The binder covered a largely helical surface on a PAS domain-containing protein from Cytophagales. Helices near the target's N-terminus supplied a mix of nonpolar and charged side chains, with strands and a loop alongside. The binder, an 80-residue minibinder, met this surface with its first and third helices. All structures and binding effects described here were computed, and none was measured.

Target sequence: MQEYAISLPREDVRLLEALAMEKGWRHSWNFEEKIFRQKKTILVTDTNQQIVFASNSLYEMAGYFPTEVLGKTPHLFQGPETSTEVKAHIRNAIVQQQPFTGTLTNYKKNKSLYNCSIEGFPVFNKKGELMNYIAFETALP

Starting design, the first baseline: DPRARRLRELADELVRLIRAGDKEGATRVLREVLDLAQEIADEYDHSDPEKAAHYRGLRAVYEYILSGFDLSDVPDDAAQ

Structure prediction before any mutation:
Amino acid sequence: MQEYAISLPREDVRLLEALAMEKGWRHSWNFEEKIFRQKKTILVTDTNQQIVFASNSLYEMAGYFPTEVLGKTPHLFQGPETSTEVKAHIRNAIVQQQPFTGTLTNYKKNKSLYNCSIEGFPVFNKKGELMNYIAFETALP
Amino acid sequence: DPRARRLRELADELVRLIRAGDKEGATRVLREVLDLAQEIADEYDHSDPEKAAHYRGLRAVYEYILSGFDLSDVPDDAAQ
């Protein structure tokens, strides 16, 4: 489990860079800084909110391997303790193609709770078309 | 595993080809990546299911990247 921790973040950066270049993302993030220094878990969704990328640190944060969440929506992390008001705020930001920051009570695969600090951004290509939504996430103590 | 090293080398080459605008080269390298990731996943299915799942996840992300070469199915002027 832990023996793949160093090589996997390098793969995450490579994949995110390839994804950003191929989808023509107008905005550029320093993914190496996000993953290595800031220790963010990164999720990317398509325009139908389906997860198309999840960084490998998701396993340590939430107990899911990335392949388990691909094709699903971020709703899989929610449950009865997840604030209805925060969910509505996030949903509204996504519909309005606006960034969002906030804290969400999430559920790990084993159903235990964790508080998740989320920074979410709509991602447009150079022609101004919405391509993806990206979230930079951190579990709070 | 030498195939993991090869996969990393292909990923680096993919970035260079996309940056250079070489779509034919990028598509060829992407197919090599997909095939190699599947080969690794298939080999580990029974002995290391966690590793197999990792390489299937890699394959799925690269498939999404490759699907971007088909985004031009609708002509620009047809979009009004």
């Amino acid at each position: 489990m832990q023996e793949y921790a160093i090589s996997l973040p390098r793969e995450d950066v490579r994949l995110l860079e390839a994804l950003a270049m191929e989808k023509g993302w107008r905005h550029s993030w320093n993914f190496e800084e996000k993953i290595f220094r800031q220790k963010k878990t990164i999720l990317v969704t398509d325009t139908n909110q389906q997860i198309v990328f999840a960084s490998n640190s998701l396993y340590e944060m939430a107990g899911y391997f990335p392949t388990e969440v691909l094709g699903k929506t971020p709703h899989l992390f929610q449950g009865p303790e997840t604030s209805t008001e925060v969910k509505a705020h996030i949903r509204n930001a996504i519909v309005q193609q606006q960034p969002f920051t906030g804290t969400l009570t999430n559920y790990k695969k084993n159903k235990s709770l964790y508080n998740c600090s989320i920074e979410g951004f709509p991602v447009f290509n150079k022609k101004g078309e919405l391509m993806n939504y990206i979230a930079f996430e951190t579990a709070l103590p | 595993d030498p195939r993991a090293r090869r996969l990393r080398e292909l990923a680096d080459e993919l970035v260079r080809l996309i940056r250079a605008g070489d779509k034919e080269g990028a598509t060829r390298v992407l197919r090599e990546v997909l095939d190699l990731a599947q080969e690794i996943a298939d080999e580990y299915d029974h002995s290391d299911p966690e590793k197999a799942a990792h390489y299937r996840g890699l394959r799925a992300v690269y498939e999404y990247i490759l699907s971007g070469f088909d985004l031009s199915d609708v002509p620009d002027d047809a979009a009004q």

Round 1 tested L58F in the binder's third helix, where the leucine lay against target E11. Predicted affinity declined from the baseline. The variant could not be placed reliably on the target, so its contacts were unknown. A rigid aromatic ring may have been too bulky for the space the leucine filled.

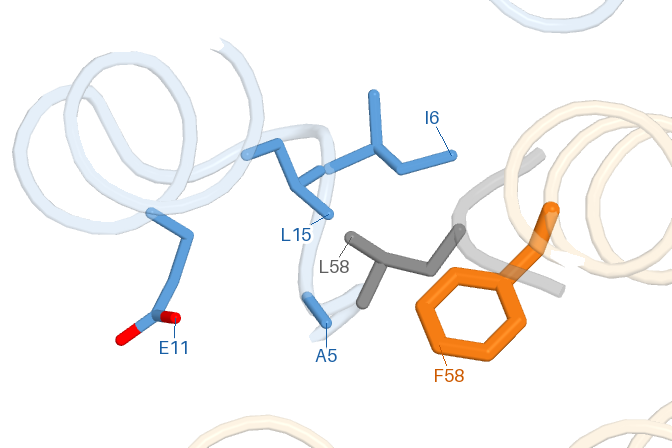
L58F near target E11 and L15, with the old side chain in gray, the new one in orange and target residues in blue. Here and below, any dashes link polar atoms that lie close in one sampled model; the text counts only contacts that most of the models share.

Round 2 made I65F, also in the third helix. The isoleucine rested on target A18, L19 and E22. Per the model, I65F probably left affinity about where it was. However, the binder adopted a different pose, with the phenylalanine against target P99, so the tie did not show that a ring fitted the original site. The baseline was kept.

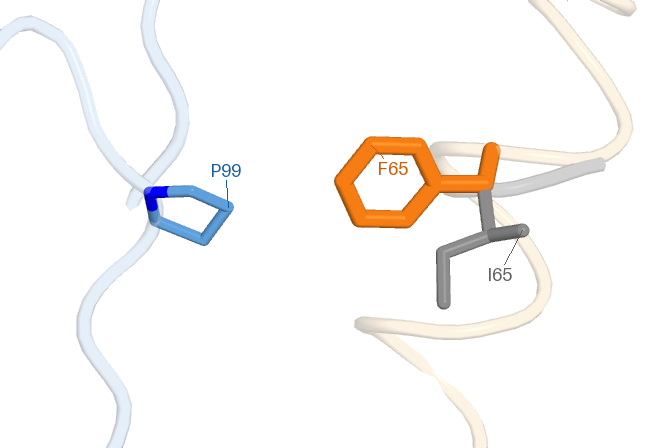
I65F and target P99, with the old binder laid onto the new pose.

Round 3 introduced R8A in the first helix, where the arginine only grazed target R14. Predicted engagement of the target intensified, and R8A entered the baseline. The alanine sat against target I6. Removing a positive charge near another arginine probably eased repulsion, and the small methyl group may have allowed a closer approach to the nonpolar isoleucine.

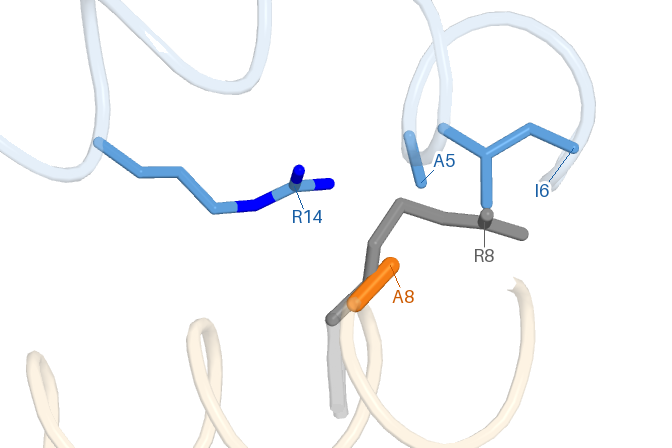
R8A with target A5, I6 and R14.

Round 4 tried H54Q in the third helix. In the new baseline, the histidine hydrogen-bonded to target E11 and N56. The affinity prediction was a decline, and no dependable pose emerged. Glutamine can also form hydrogen bonds, but its flexible chain may not have reproduced the geometry of the flat imidazole ring.

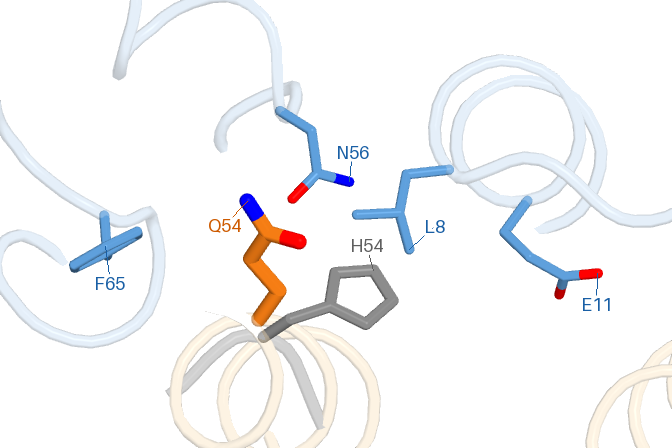
H54Q with target L8, E11, N56 and F65.

Round 5 moved along by one residue to Y55W. This tyrosine had no persistent contact with the target. By the model's estimate, Y55W lowered affinity sharply, and the binder's placement became uncertain. Lost contacts could not explain this. The larger indole may have disturbed the binder's own packing or crowded neighboring interface residues.

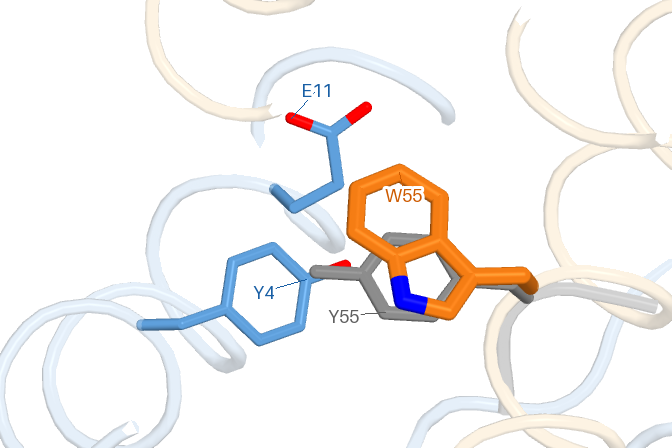
Y55W with target Y4 and E11.

Round 6 combined Y64N/D76E. Binder Y64, in the third helix, lay against target L19, K23 and V52, with a backbone hydrogen bond to K23 and another hydrogen bond to N132. Binder D76, in a loop, had no lasting target contact. Modelled engagement waned steeply, leaving no trustworthy pose. Asparagine has neither the reach nor the nonpolar surface of tyrosine, which made Y64N the likelier cause, though the edits were not separated.

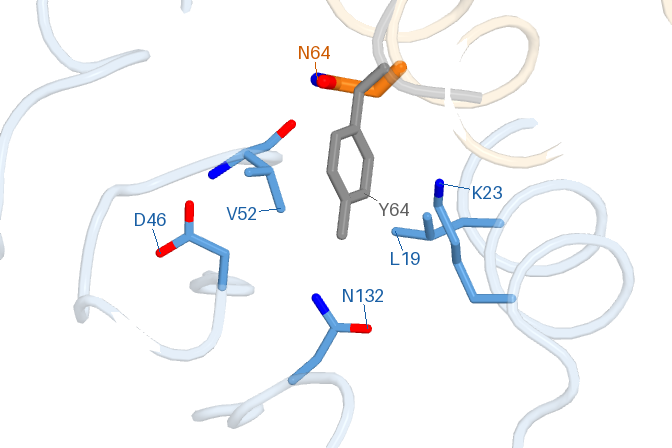
Y64N with target L19, K23, V52 and N132, the variant laid onto the earlier design's pose.

Round 7 returned to binder position 58 with L58N. The leucine at this point touched both E11 and L15 of the target. The computed result was a drop in affinity from the baseline, with the pose unresolved. Since a larger aromatic residue and a smaller polar one had both fared worse, the site appeared to prefer a medium-sized aliphatic side chain.

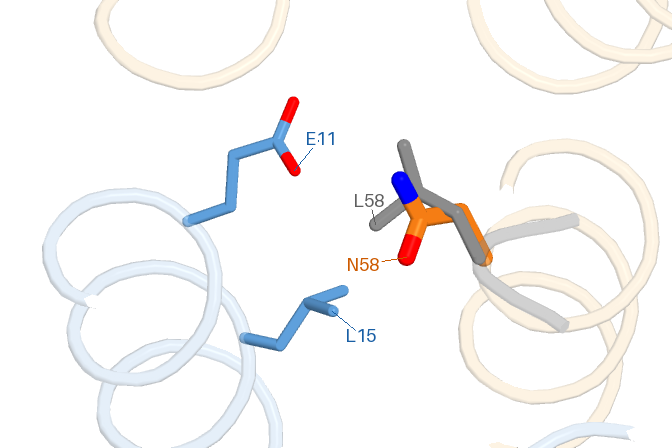
L58N with target E11 and L15.

Round 8 paired V15E/H54Q. The valine, in the binder's first helix, contacted target M21, while the histidine hydrogen-bonded to target E11 and N56. Per the model, the pair probably lowered affinity a great deal. No reliable complex was obtained. The loss exceeded that of H54Q alone on the same baseline, suggesting an added cost from V15E, plausibly for putting a charge against the nonpolar methionine.

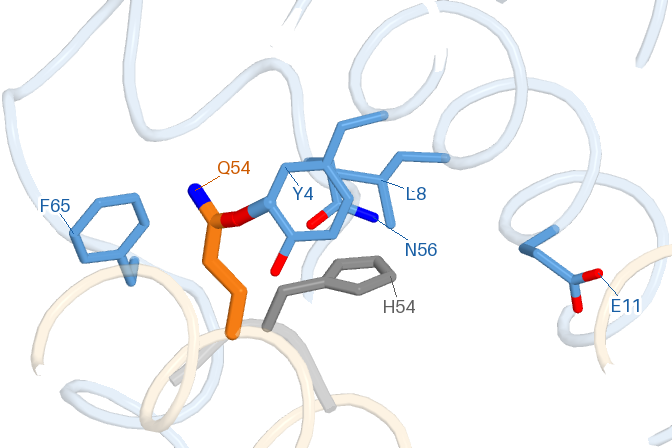
H54Q, one edit of the pair, with target Y4, L8, E11, N56 and F65.

Round 9 tested H54F/F69H, both in the third helix. The histidine again started with its bonds to target E11 and N56, whereas binder F69 had no consistent target contact in this baseline. Predicted engagement waned, and the variant found no well-defined position. Phenylalanine kept a ring at 54 but could not supply the hydrogen bonds. Together with H54Q, this hinted that both shape and polarity mattered, although F69H may have contributed.

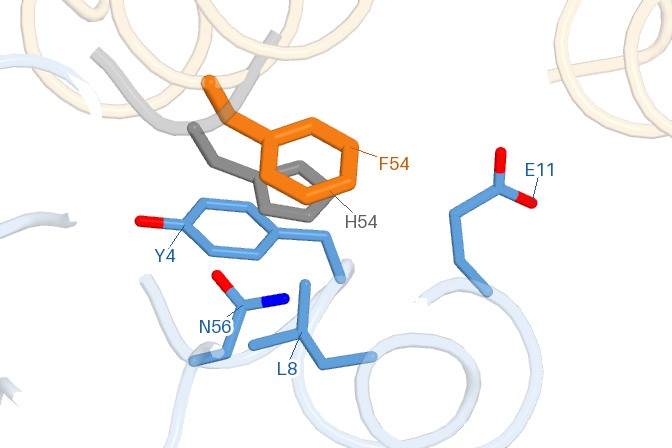
H54F with target Y4, L8, E11 and N56.

Round 10 made G57K in the third helix, where the glycine made only glancing contact with target T67 and L70. Predicted affinity fell below the baseline. The lysine formed a salt bridge with target D12, hydrogen-bonded to target N56 and the backbone of target A54, and lay against target P66, but the pose shifted. Making room for a long side chain probably cost more across the interface than these new contacts returned.

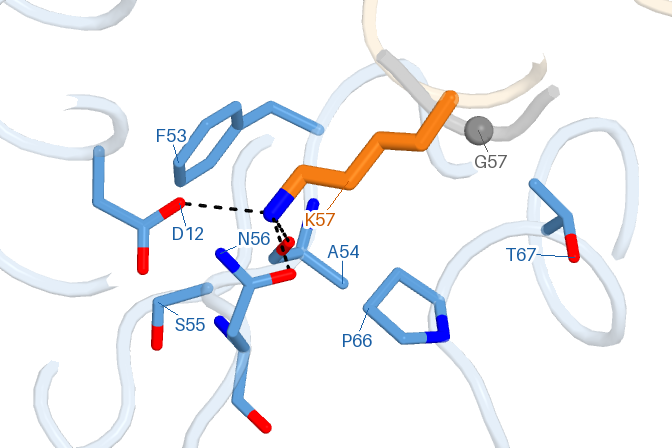
G57K with target D12, A54, N56, P66 and T67.

Round 11 introduced A11D in the first helix. The alanine just brushed target R14. According to the model, A11D probably reduced affinity. The aspartate also only skimmed R14, forming no salt bridge, and binder V15 lost its contact with target M21. Aspartate is a poor helix former and is costly to shield from water, so it may have unsettled this helix without a compensating interaction.

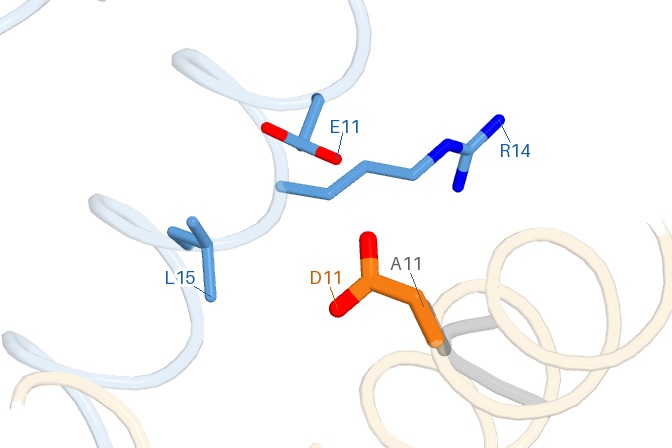
A11D with target E11, R14 and L15.

Round 12 tried Y62F in the third helix, where the tyrosine leaned on target L15. Computed engagement weakened greatly, and the pose could no longer be assigned with confidence. The edit removed only a hydroxyl, and the contact with leucine did not account for so large an effect. The hydroxyl may have had a role within the binder itself.

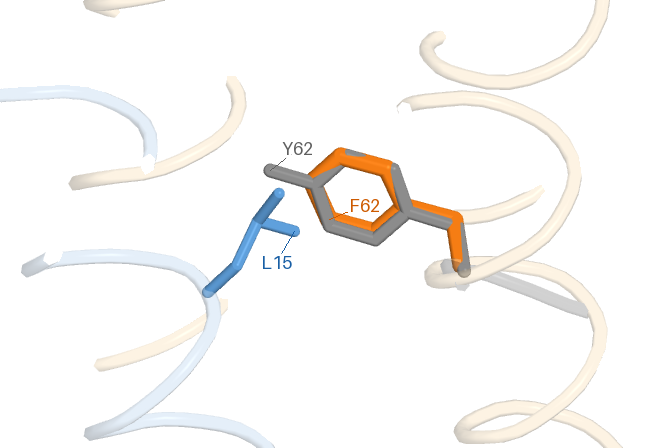
Y62F with target L15.

Round 13 combined A8R/E50D. The binder's alanine touched target I6, and its glutamate, in the third helix, lay along target F65. The affinity prediction showed a decline from the baseline, without a credible pose. A8R undid the favorable edit of round 3, which could have been reason enough. The shorter aspartate may also have reached F65 less well, but its effect was not isolated.

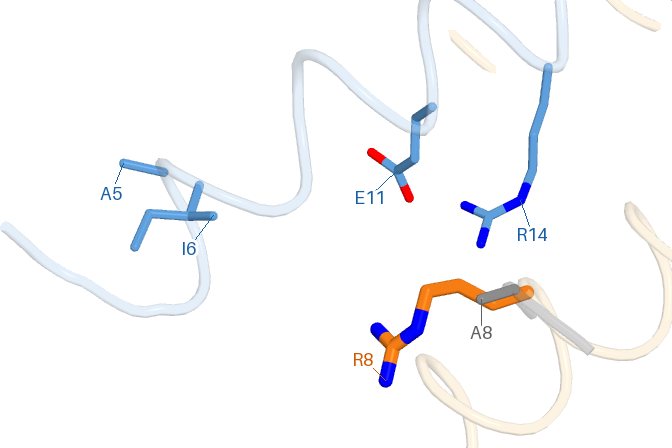
A8R with target A5, I6, E11 and R14.

Round 14 made I18L in the first helix, where the isoleucine contacted target M21. Per the model, I18L probably boosted affinity by a large margin, and it joined R8A in the baseline. The leucine reached target A18 as well as M21, and binder R19 gained a salt bridge with target E17. Leucine branches one carbon farther from the backbone than isoleucine and suits a helix better. That change of shape likely seated the first helix more closely against the target.

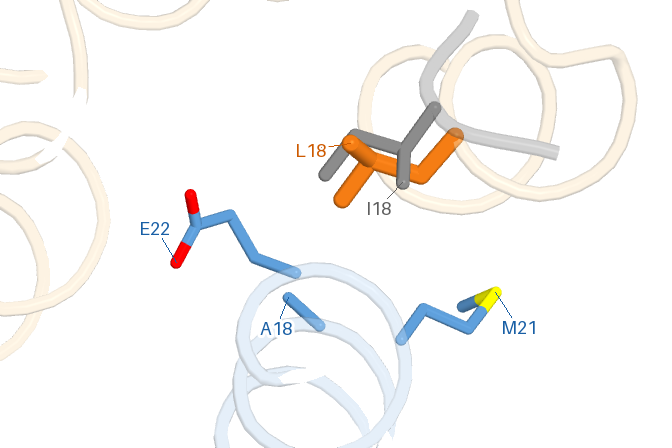
I18L with target A18, M21 and E22.

Round 15 tested R5K near the start of the first helix. The arginine had marginal contact with target A5 and I6. Predicted engagement persisted essentially unchanged, and the baseline stayed as it was. The lysine made no stable target contact. The edit kept the charge at a peripheral position, and the light touch it gave up had apparently been worth little.

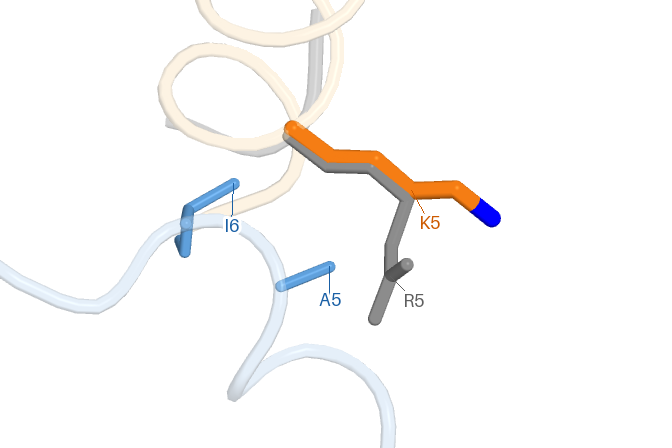
R5K with target A5 and I6.

Round 16 paired V61A/S67E in the third helix. The valine nestled among target L15, F53 and L70, while the serine lightly touched target K23. Modelled affinity declined relative to the baseline. The alanine retained only L15, and the glutamate made no lasting contact despite the nearby lysine. An underfilled hydrophobic pocket was the most plausible explanation, though S67E could have shared in the loss.

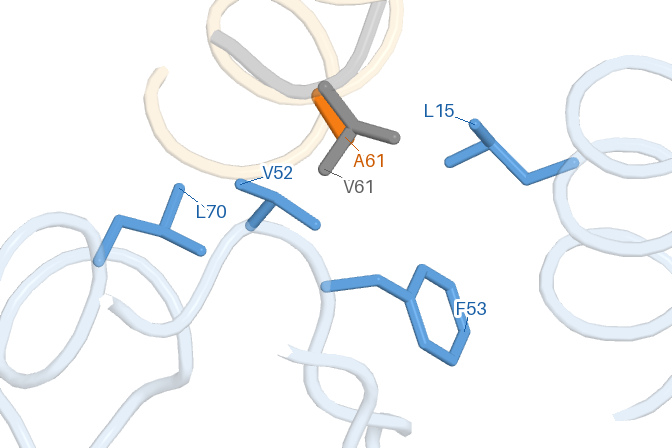
V61A with target L15, V52, F53 and L70.

Round 17 revisited binder position 64 with Y64M alone. The tyrosine still lay against target L19, K23 and V52 and made its hydrogen bonds to K23 and N132. The model indicated that Y64M probably cut affinity severely. It offered no secure placement for the binder. Methionine is long and nonpolar but lacks the flat ring and the hydroxyl. Asparagine in round 6 lacked both too, consistent with a site that needed tyrosine's combination of a broad face and a polar tip.

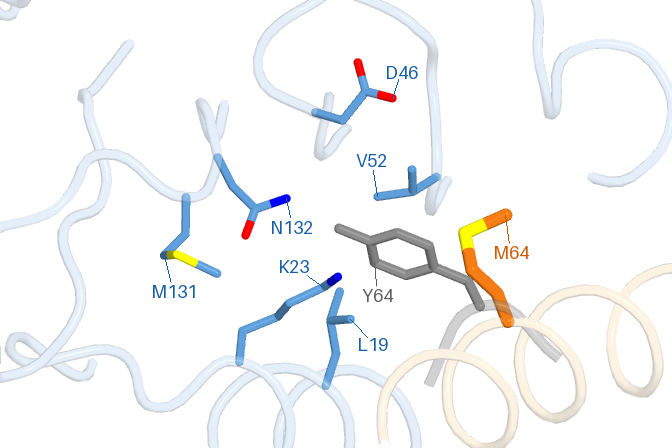
Y64M with target L19, K23, V52, M131 and N132.

Round 18 introduced A4I/F69Y. The alanine, in the first helix, was in faint contact with target I6, and the phenylalanine, in this baseline, rested against target E22. Predicted engagement strengthened, and both edits were carried forward. The isoleucine only grazed target E3, and the tyrosine held no regular target contact. The contacts therefore left the gain unexplained, and neither edit could be credited individually.

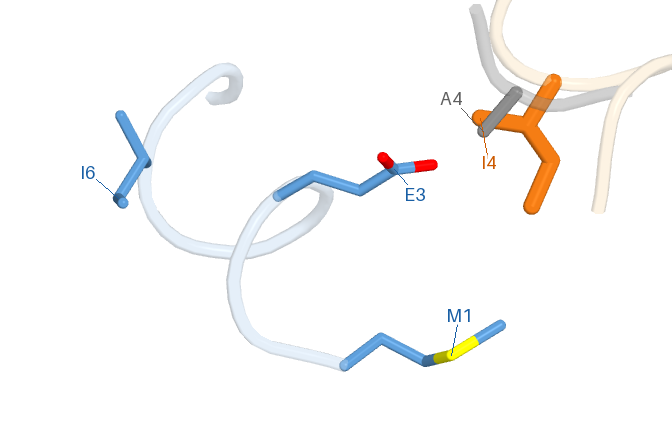
A4I with target M1, E3 and I6.

Round 19 tested A11S/Y44F. The alanine in the first helix skirted target R14, and the tyrosine in the second helix had no sustained contact with the target. Predicted affinity dropped far below the baseline. The serine still only brushed R14 and the phenylalanine stayed off the interface, so their contacts gave no explanation. Serine, like the aspartate tried earlier, favors helices less than alanine does, and the lost hydroxyl at 44 might have mattered to the fold. Either edit could have been responsible.

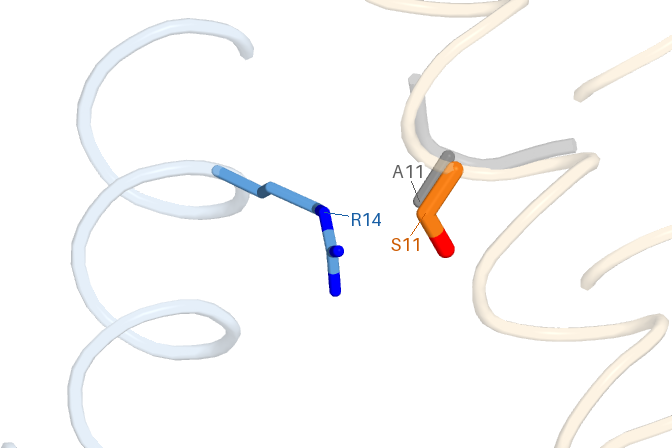
A11S with target R14.

The best design overall was the baseline from round 18, carrying A4I/R8A/I18L/F69Y. Its predicted binding was far better than that of the starting design, and its interface was modelled with confidence.

Final design: DPRIRRLAELADELVRLLRAGDKEGATRVLREVLDLAQEIADEYDHSDPEKAAHYRGLRAVYEYILSGYDLSDVPDDAAQ

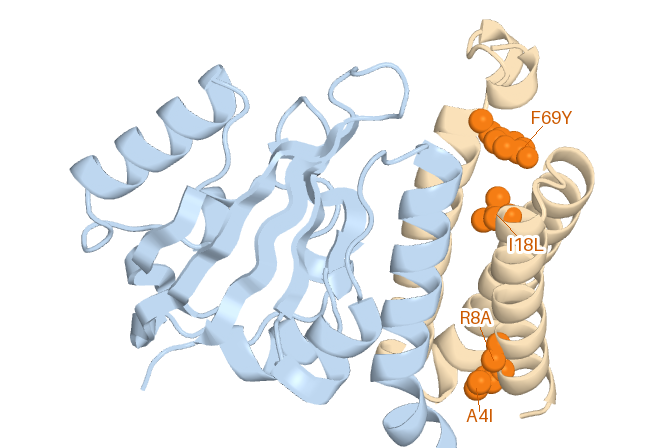
The whole final complex, with the target in pale blue, the binder in pale orange and the side chains that differ from the start as orange spheres.

On this target, the predictions favored a third helix with closely fitted nonpolar side chains: binder L58 against target E11 and L15, V61 among target L15, F53 and L70, and I65 over target A18, L19 and E22. They favored tyrosine at binder 62, beside target L15, and at binder 64, which covered target L19, K23 and V52 and hydrogen-bonded to N132. Histidine was preferred at binder 54, where in the final design it lay against target Y4 and hydrogen-bonded to E11. Binder E50 contacted target F65, but was never varied alone.

In the first helix, the predictions favored nonpolar residues facing target M21, with valine at binder 15 and especially leucine at 18, and small alanines at 8 and 11. Salt bridges from binder D12 to target R14 and from binder R19 to target E17 flanked this patch, though neither was tested directly.

The changes to avoid, by these predictions, were added bulk at binder 55, 57 or 58, polar or charged replacements at 11, 15 or 58, an arginine at 8 near target R14, and the loss of histidine at 54 or tyrosine at 62 or 64. Shrinking binder V61 was also suspect. The model generally preferred a close fit in the existing pose to new polar contacts that required the binder to move.